# Designing an antibody against a STAS domain protein

The target is a STAS domain-containing protein from Oscillatoriales, possibly just one domain of it. Its site is mostly helical, mixing hydrophobic and charged side chains.

Target sequence: MALLIRPSNDFNKKNSSLLQKKLQKILATRSEHCCVVDLASLNSINNYGLMTLFALRRIAKKNDCNLYLINLNDSVKYCLELTGLDQIFEVKQKSRQTHLNSEILCH

The binder is an antibody Fv with a heavy chain (HC) and a light chain (LC).

Starting sequences: VH: QVQLLESGAELARPGASVKLSCKASGYTFTSHIMQWVRQRPGQGLEWIGAIALDDGDARYSQKFKGKATLTADTSSSTASMQLSSLASEDSAVYYCARFGSRRMYWGQGTSVTVSS VL: DIQMTQSPSSLSASLGGKVTITCKANQDIKSSLAWYQHKPGKGPRLLIYYPKTRPSGISSRFSGSGSGRDYSFSISNLEPEDAATYYCLQHSANSQTFGGGTKLEIK

Modelled complex:
């Protein structure tokens, strides 16, 4: 079973801090091998948001959990490319046309 | 206040290797990618590659595969680039940089001169 | 690797004027192009990406356009602070390539 993280709006200091603490607490008590961050609700992302994604990756990695990003709009995608972060994050394309959607949630 | 302090100028002979260092301060080192760029005399900027500072995962432009090797030491907050098999066209100023969503933060540059 | 040809390499302009800088790629970069301002003592600052989107806080005096292989960037109502070197950057295909730069002087 994969852990699904679904931010409801753009990252800010408050929701980022809460999300990081929540992920640390969940992974300290569970053996998840897969964590998916659904970015569908993001309109844009700034340096603060990019640092947050990196922090989530680090938390997942410390707990032997693979982290994947899905549902990036073009603005977020371009920010990852400009900063080079697209090269270290695994971005999956969600498709409702195939079984690939269920297999993205890796187990 | 992000600060990147690069190592001093290098003078090398063709075929030699040099190792450039970049010490970071003013931010959490392991929460970022470090990128490397060079500028040859009278030329524009060339992207060399990038390294994830938490685990050392590195990517290179095709031109610099086999030429550059990127490493990171989290205990000293230092990223390094080794340049091997130096040739005259490798004479340039080399920059370490953090590419933010709004601004690149980069060091003062390290001059490498390759001459016989 | 993708090559970027930036023109002109330098130019001088008067306060209140307008300048236009171009970048041409040797292949289609699918609008994955950004424009940066570089002043001595600071790292380059992002002005335009996705070739015409301005990040919040960037003056509407800066604009970008283009598609495919051909892109342009303009500064209107030139101010003394606009004296800088300007670069295009392509970030397509898991790579990055800078243009040769354009040094702008305000006279």
């Amino acid at each position: 079973m994969a852990l699904l993280i679904r931010p409801s709006n753009d990252f800010n200091k408050k929701n980022s801090s809460l999300l990081q603490k929540k992920l640390q607490k969940i992974l300290a008590t569970r053996s998840e091998h897969c964590c998916v961050v659904d970015l569908a609700s993001l309109n844009s992302i700034n340096n603060y948001g990019l640092m947050t994604l990196f922090a989530l990756r680090r938390i997942a990695k410390k707990n032997d959990c693979n982290l994947y990003l899905i549902n990036l709009n073009d603005s977020v995608k371009y920010c990852l490319e400009l900063t080079g972060l697209d090269q270290i994050f695994e971005v999956k394309q969600k498709s409702r046309q195939t079984h690939l959607n269920s297999e993205i949630l890796c187990h | 206040q992000v600060q990147l302090l690069e190592s001093g100028a290098e003078l090398a002979r063709p075929g030699a290797s040099v190792k450039l260092s970049c010490k970071a301060s003013g931010y959490t080192f392991t929460s970022h990618i470090m990128q490397w760029v060079r500028q040859r005399p009278g030329q524009g900027l060339e992207w060399i590659g990038a390294i994830a500072l938490d685990d050392g995962d590195a990517r290179y432009s095709q031109k610099f595969k086999g030429k550059a090797t990127l490493t990171a030491d989290t205990s000293s907050s230092t990223a390094s680039m080794q340049l091997s098999s130096l040739a005259s066209e490798d004479s340039a100023v080399y920059y370490c940089a953090r590419f933010g969503s709004r601004r690149m933060y980069w060091g003062q540059g390290t001059s490498v001169t390759v001459s016989s | 690797d993708i090559q970027m040809t930036q023109s002109p390499s330098s130019l001088s302009a008067s306060l209140g004027g307008k300048v236009t800088i171009t970048c041409k790629a040797n292949q289609d970069i699918k609008s994955s192009l950004a424009w940066y301002q570089h002043k001595p003592g600071k790292g380059p600052r992002l002005l335009i990406y996705y070739p015409k989107t301005r990040p919040s806080g960037i003056s509407s005096r800066f604009s970008g356009s283009g598609s495919g292989r051909d892109y342009s960037f303009s500064i209107s109502n030139l101010e003394p602070e606009d004296a800088a070197t300007y670069y295009c950057l392509q970030h397509s295909a898991n790579s990055q390539t800078f243009g040769g730069g354009t040094k702008l002087e305000i006279k």

Numbering is sequential along each chain, and residues without an HC or LC label are the target's. Initially, HC D54 and HC D55 form salt bridges with target R57, HC I33 meets L85 and I88, and LC aromatic residues lie against Y78 and L82.

All structures and outcomes here are computed, and none is measured. Each candidate modifies the working design, the best so far, and its replacements are kept only if it ranks higher.

## Candidate 1

Could HC G100E with LC H91R boost affinity for the target?

Result: No, predicted binding falls. LC H91 originally touches Y78 and L82 and hydrogen-bonds to E81, while HC G100 grazes T83. The candidate cannot be placed reliably, and neither replacement can be blamed alone.

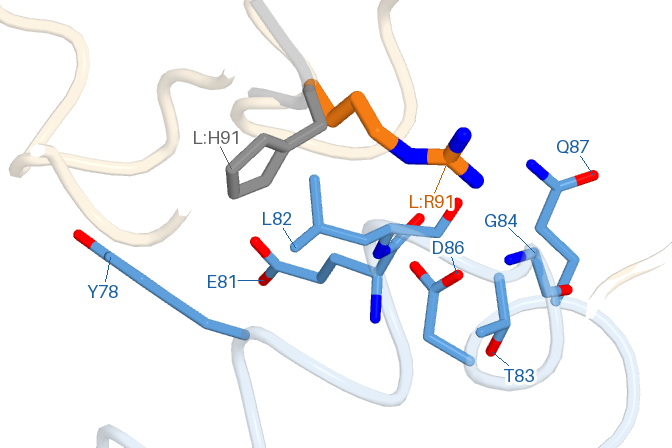
LC H91R overlaid on the earlier pose near Y78, E81 and L82, with the old side chain gray, the new orange and target residues blue. The close-ups each come from a single predicted structure, whose polar contacts are dashed; a bond that most other predictions lack is treated as absent in the text.

## Candidate 2

Does HC S101I outperform the working design?

Result: Yes, predicted binding is far better. Serine in this CDR-H3 position hydrogen-bonds to N47, whereas isoleucine nestles against N46, N47, L50 and C79, probably burying more nonpolar surface. HC S31 also gains contact with M51. HC S101I is carried forward.

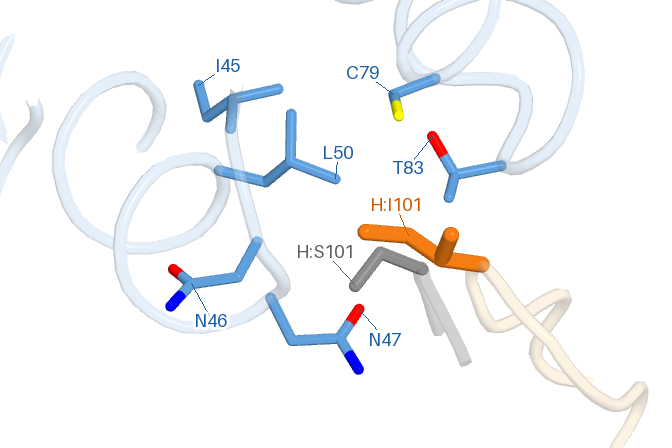
HC S101I beside target N46, N47, L50 and C79.

## Candidate 3

Does HC I33V hurt or help binding?

Result: It hurts predicted binding. The CDR-H1 isoleucine now contacts F54, G84 and L85, while valine touches T83 and L85. The hydrogen bond from LC Y50 to D74 also disappears.

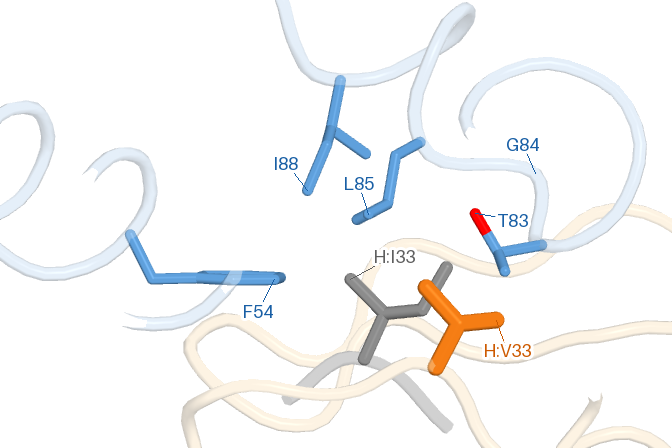
HC I33V near target F54, T83, G84 and L85.

## Candidate 4

Could LC T53F strengthen binding?

Result: No, binding is expected to stay about level. Neither side chain makes lasting target contact from this CDR-L2 position. HC A52 leaves I88 and LC Y50 loses its bond to D74, at no evident cost.

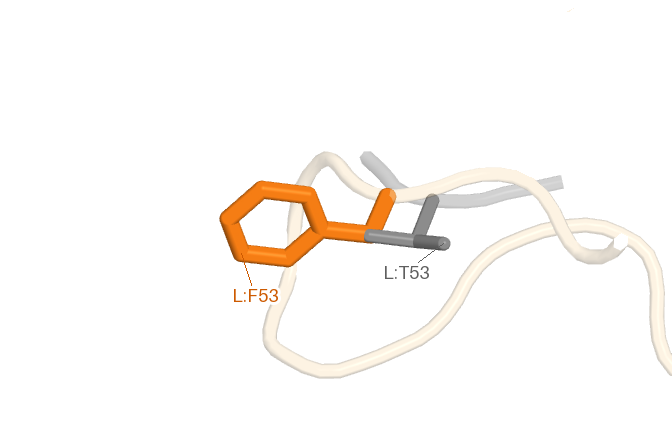
LC T53F, with no target residue near enough to show.

## Candidate 5

Does HC I33F with LC Y49W beat the working design?

Result: No, it is predicted to do far worse. Both replacements enlarge residues already in contact: HC I33 with F54, G84 and L85, and framework LC Y49 with Y78 and L82. Crowding is plausible, but no dependable pose emerges to confirm it.

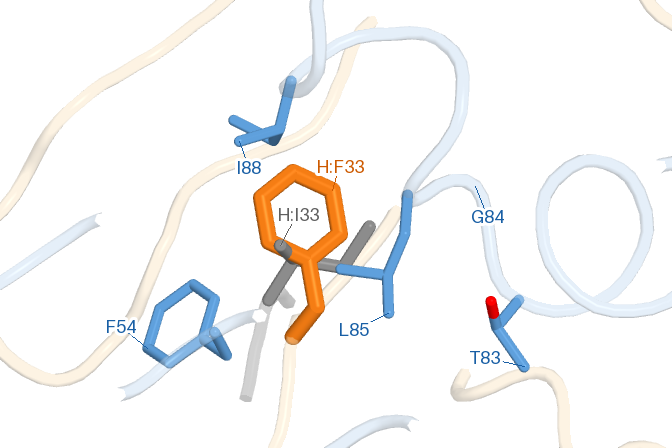
HC I33F beside target F54, G84 and L85.

## Candidate 6

Would you say HC F99L hurts or helps?

Result: It hurts greatly in the prediction. The CDR-H3 phenylalanine rests on T83, and with leucine the binder's placement becomes uncertain. Since both are hydrophobic, the ring's size or flat shape probably matters.

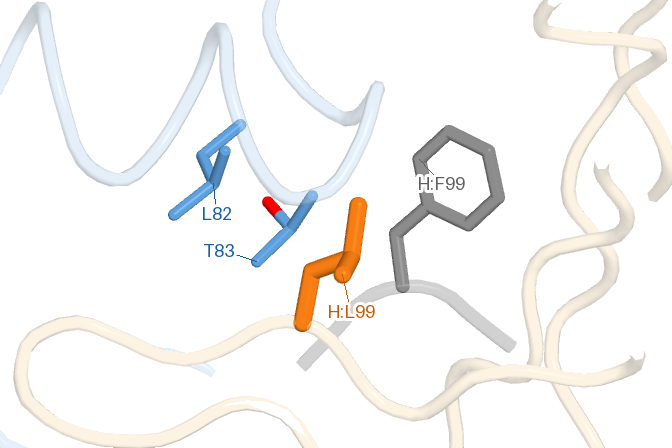
HC F99L near target L82 and T83.

## Candidate 7

Could LC N94S raise affinity?

Result: No, computed binding weakens. The CDR-L3 asparagine brushes D86 and Q87, and serine only Q87. HC contacts with M51, G84 and Q87 also vanish, suggesting a shift across the interface.

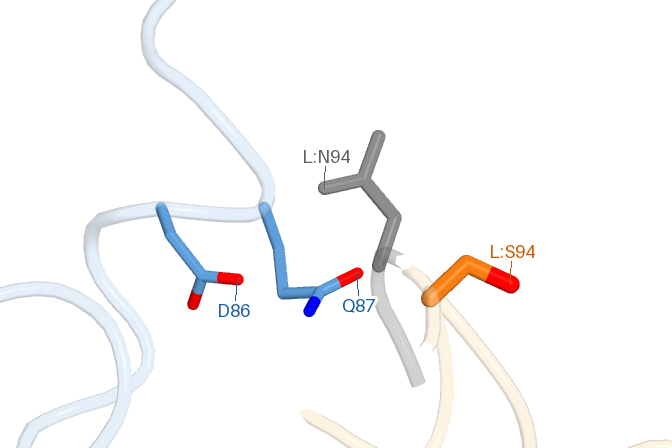
LC N94S beside target D86 and Q87.

## Candidate 8

Does HC S31I with LC Q96W outperform the working design?

Result: No, its predicted binding is much poorer. HC I31 adds F54 to the serine's M51 contact, but LC W96 trades a hydrogen bond to the E81 backbone for glancing contacts. Elsewhere, R58 gains a salt bridge with HC D54 but loses its bond to HC T30, and other HC packing on M51 and F54 is lost.

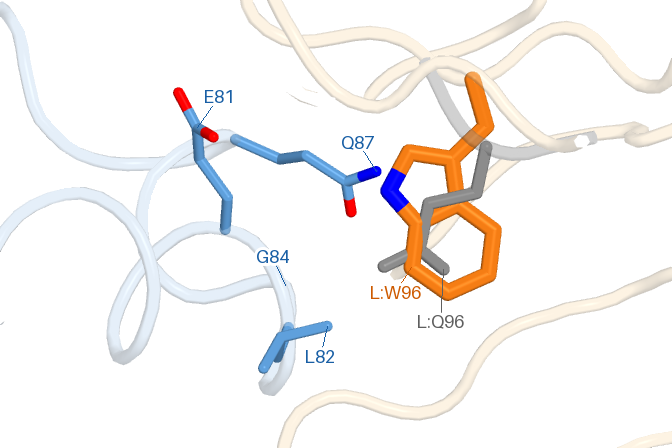
LC Q96W near target E81, L82 and Q87.

## Candidate 9

Does pairing LC A93G with LC Q96W hurt or help?

Result: It sharply hurts modelled binding. LC A93 has no stable target contact, LC Q96 bonds to the E81 backbone, and the candidate lacks a trustworthy pose. Suspicion falls on the tryptophan shared with candidate 8, though neither candidate isolates it.

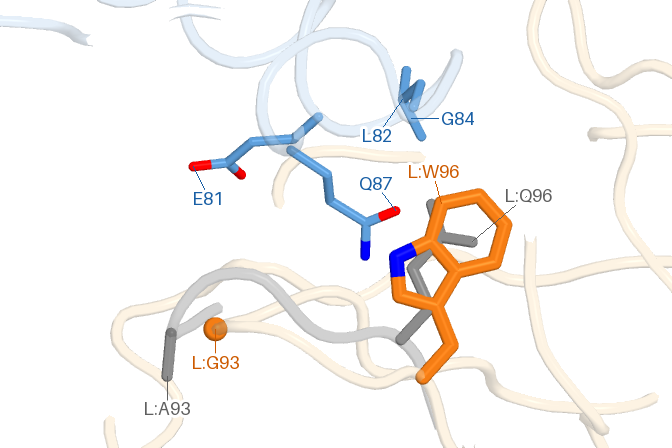
LC Q96W and LC A93G with target E81, L82, G84 and Q87.

## Candidate 10

Could HC I33P boost binding?

Result: No, predicted binding is about unchanged. Proline keeps G84 and exchanges F54 and L85 for I88. HC S31 and HC H32 pick up F54 and L85, and HC A50 bonds to Q87, perhaps offsetting lost M51 packing and hydrogen bonds to R58 and T83. Isoleucine stays.

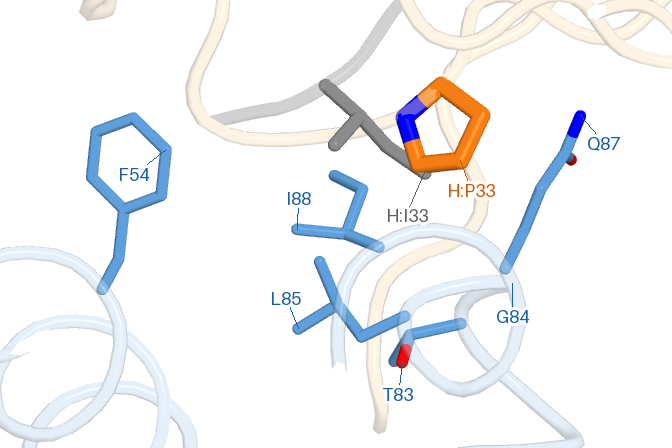
HC I33P near target F54, G84, L85 and I88.

## Candidate 11

Does HC R98M with HC G100S improve on the working design?

Result: No, it is predicted to underperform. HC position 98 makes no steady target contact either way. HC G100 skims N47 and T83, and serine only T83. Lost contacts with M51 and D74 elsewhere hint at an indirect effect.

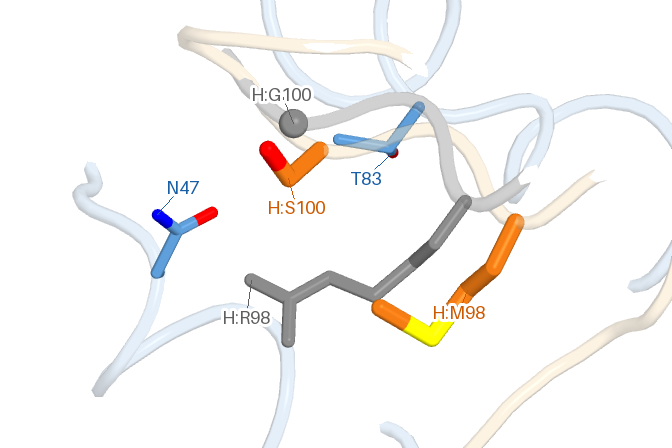
HC G100S and HC R98M with target N47 and T83.

## Candidate 12

Do HC F99I and LC Y49D together hurt or help?

Result: They hurt predicted binding severely. The pair removes aromatic rings lying against T83, Y78 and L82, and no reliable complex results. Burying aspartate beside L82 may add a penalty.

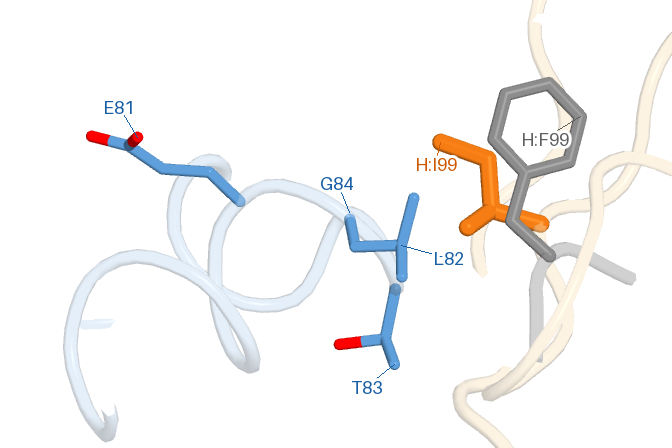
HC F99I near target L82 and T83.

## Candidate 13

Could HC I33R increase affinity?

Result: No, a large drop is predicted. Isoleucine's partners F54, G84 and L85 form a nonpolar patch that probably accommodates a long, charged side chain poorly. The new pose is too uncertain to check this.

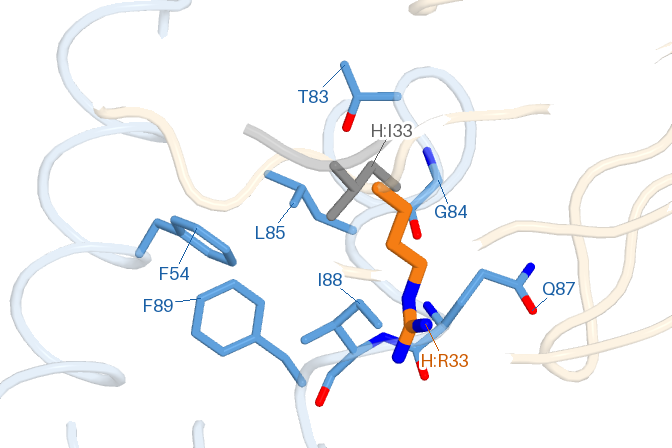
HC I33R overlaid on the earlier pose near target F54, L85 and I88.

## Candidate 14

Does HC I33F alone outperform the working design?

Result: No, its computed binding is weaker. Phenylalanine keeps G84 and L85 but swaps F54 for I88, while HC W47 leaves Q87 and LC Y50 loses its bond to D74. The milder decline suggests that LC Y49W added to the damage in candidate 5.

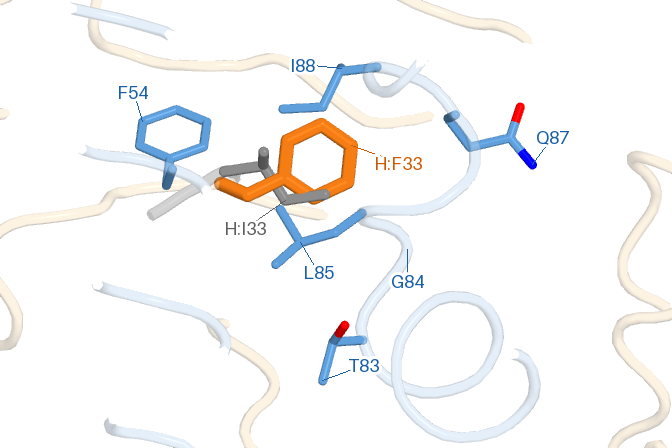
HC I33F among target F54, G84, L85 and I88.

## Candidate 15

Would you say HC D57L with HC G100D hurts or helps?

Result: It helps predicted binding greatly. In CDR-H2, HC D57L gives up a salt bridge with target R57 for hydrophobic contact with I88. HC D100 settles against N47, which glycine only grazed. These gains apparently outweigh lost packing on M51 and L85, though neither earns sole credit. Both replacements are carried forward.

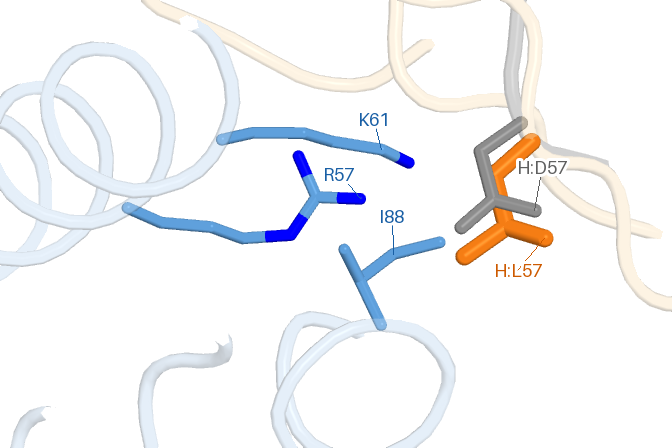
HC D57L beside target R57, K61 and I88.

## Candidate 16

Could HC D54Y with LC A34L tighten binding?

Result: No, expected binding falls steeply. Tyrosine cannot keep the salt bridge from HC D54 to target R57, and leucine may crowd Y78 and L82, which LC A34 lightly touches. Without a credible pose, both explanations are tentative.

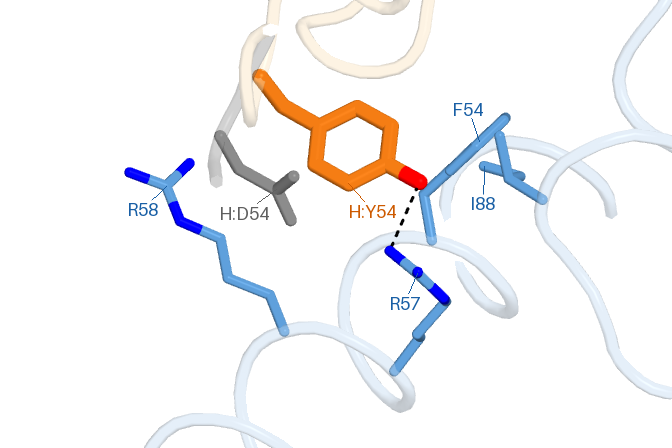
HC D54Y near target F54, R57 and R58.

## Candidate 17

Does HC I33V with HC I101V surpass the working design?

Result: No, it is predicted to fall far short. HC V101 retains N47 and C79 but misses N46 and L50, while HC V33 shifts from F54 and G84 to L85 and I88. New hydrogen bonds to N47 and E81 apparently cannot compensate, and other packing on F54 and T83 disappears.

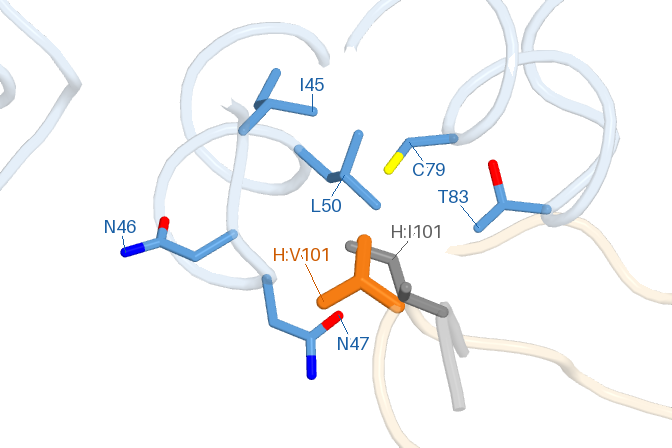
HC I101V beside target N46, N47, L50 and C79.

## What the target wants

The best design overall is candidate 15, combining HC S101I, HC D57L and HC G100D. It has a confidently modelled interface and is predicted to bind far better than the start.

Final sequences: VH: QVQLLESGAELARPGASVKLSCKASGYTFTSHIMQWVRQRPGQGLEWIGAIALDDGLARYSQKFKGKATLTADTSSSTASMQLSSLASEDSAVYYCARFDIRRMYWGQGTSVTVSS VL: DIQMTQSPSSLSASLGGKVTITCKANQDIKSSLAWYQHKPGKGPRLLIYYPKTRPSGISSRFSGSGSGRDYSFSISNLEPEDAATYYCLQHSANSQTFGGGTKLEIK

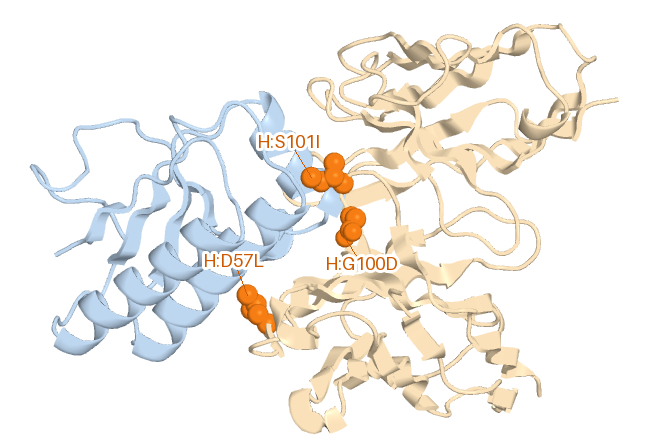
The final complex, with the target pale blue, the binder pale orange and changed side chains as orange spheres.

The predictions favor isoleucine at HC 101, reaching N46, N47, L50 and C79, and phenylalanine at HC 99 over T83. They also favor HC L57 against I88 together with HC D100 against N47. At HC 33, shape seems to count alongside hydrophobicity: isoleucine and proline do similarly, valine and phenylalanine worse, and arginine far worse.

Around these positions, the favored design keeps acidic HC D54 and HC D55 facing target R57 and K61, aromatic LC Y49, LC Y50 and LC H91 around Y78, and LC N94 and LC Q96 hydrogen-bonding to Q87 and E81. The predictions discourage trimming the hydrophobic contacts and, less certainly because those replacements come in pairs, adding bulk or charge where the LC meets Y78, E81 and L82.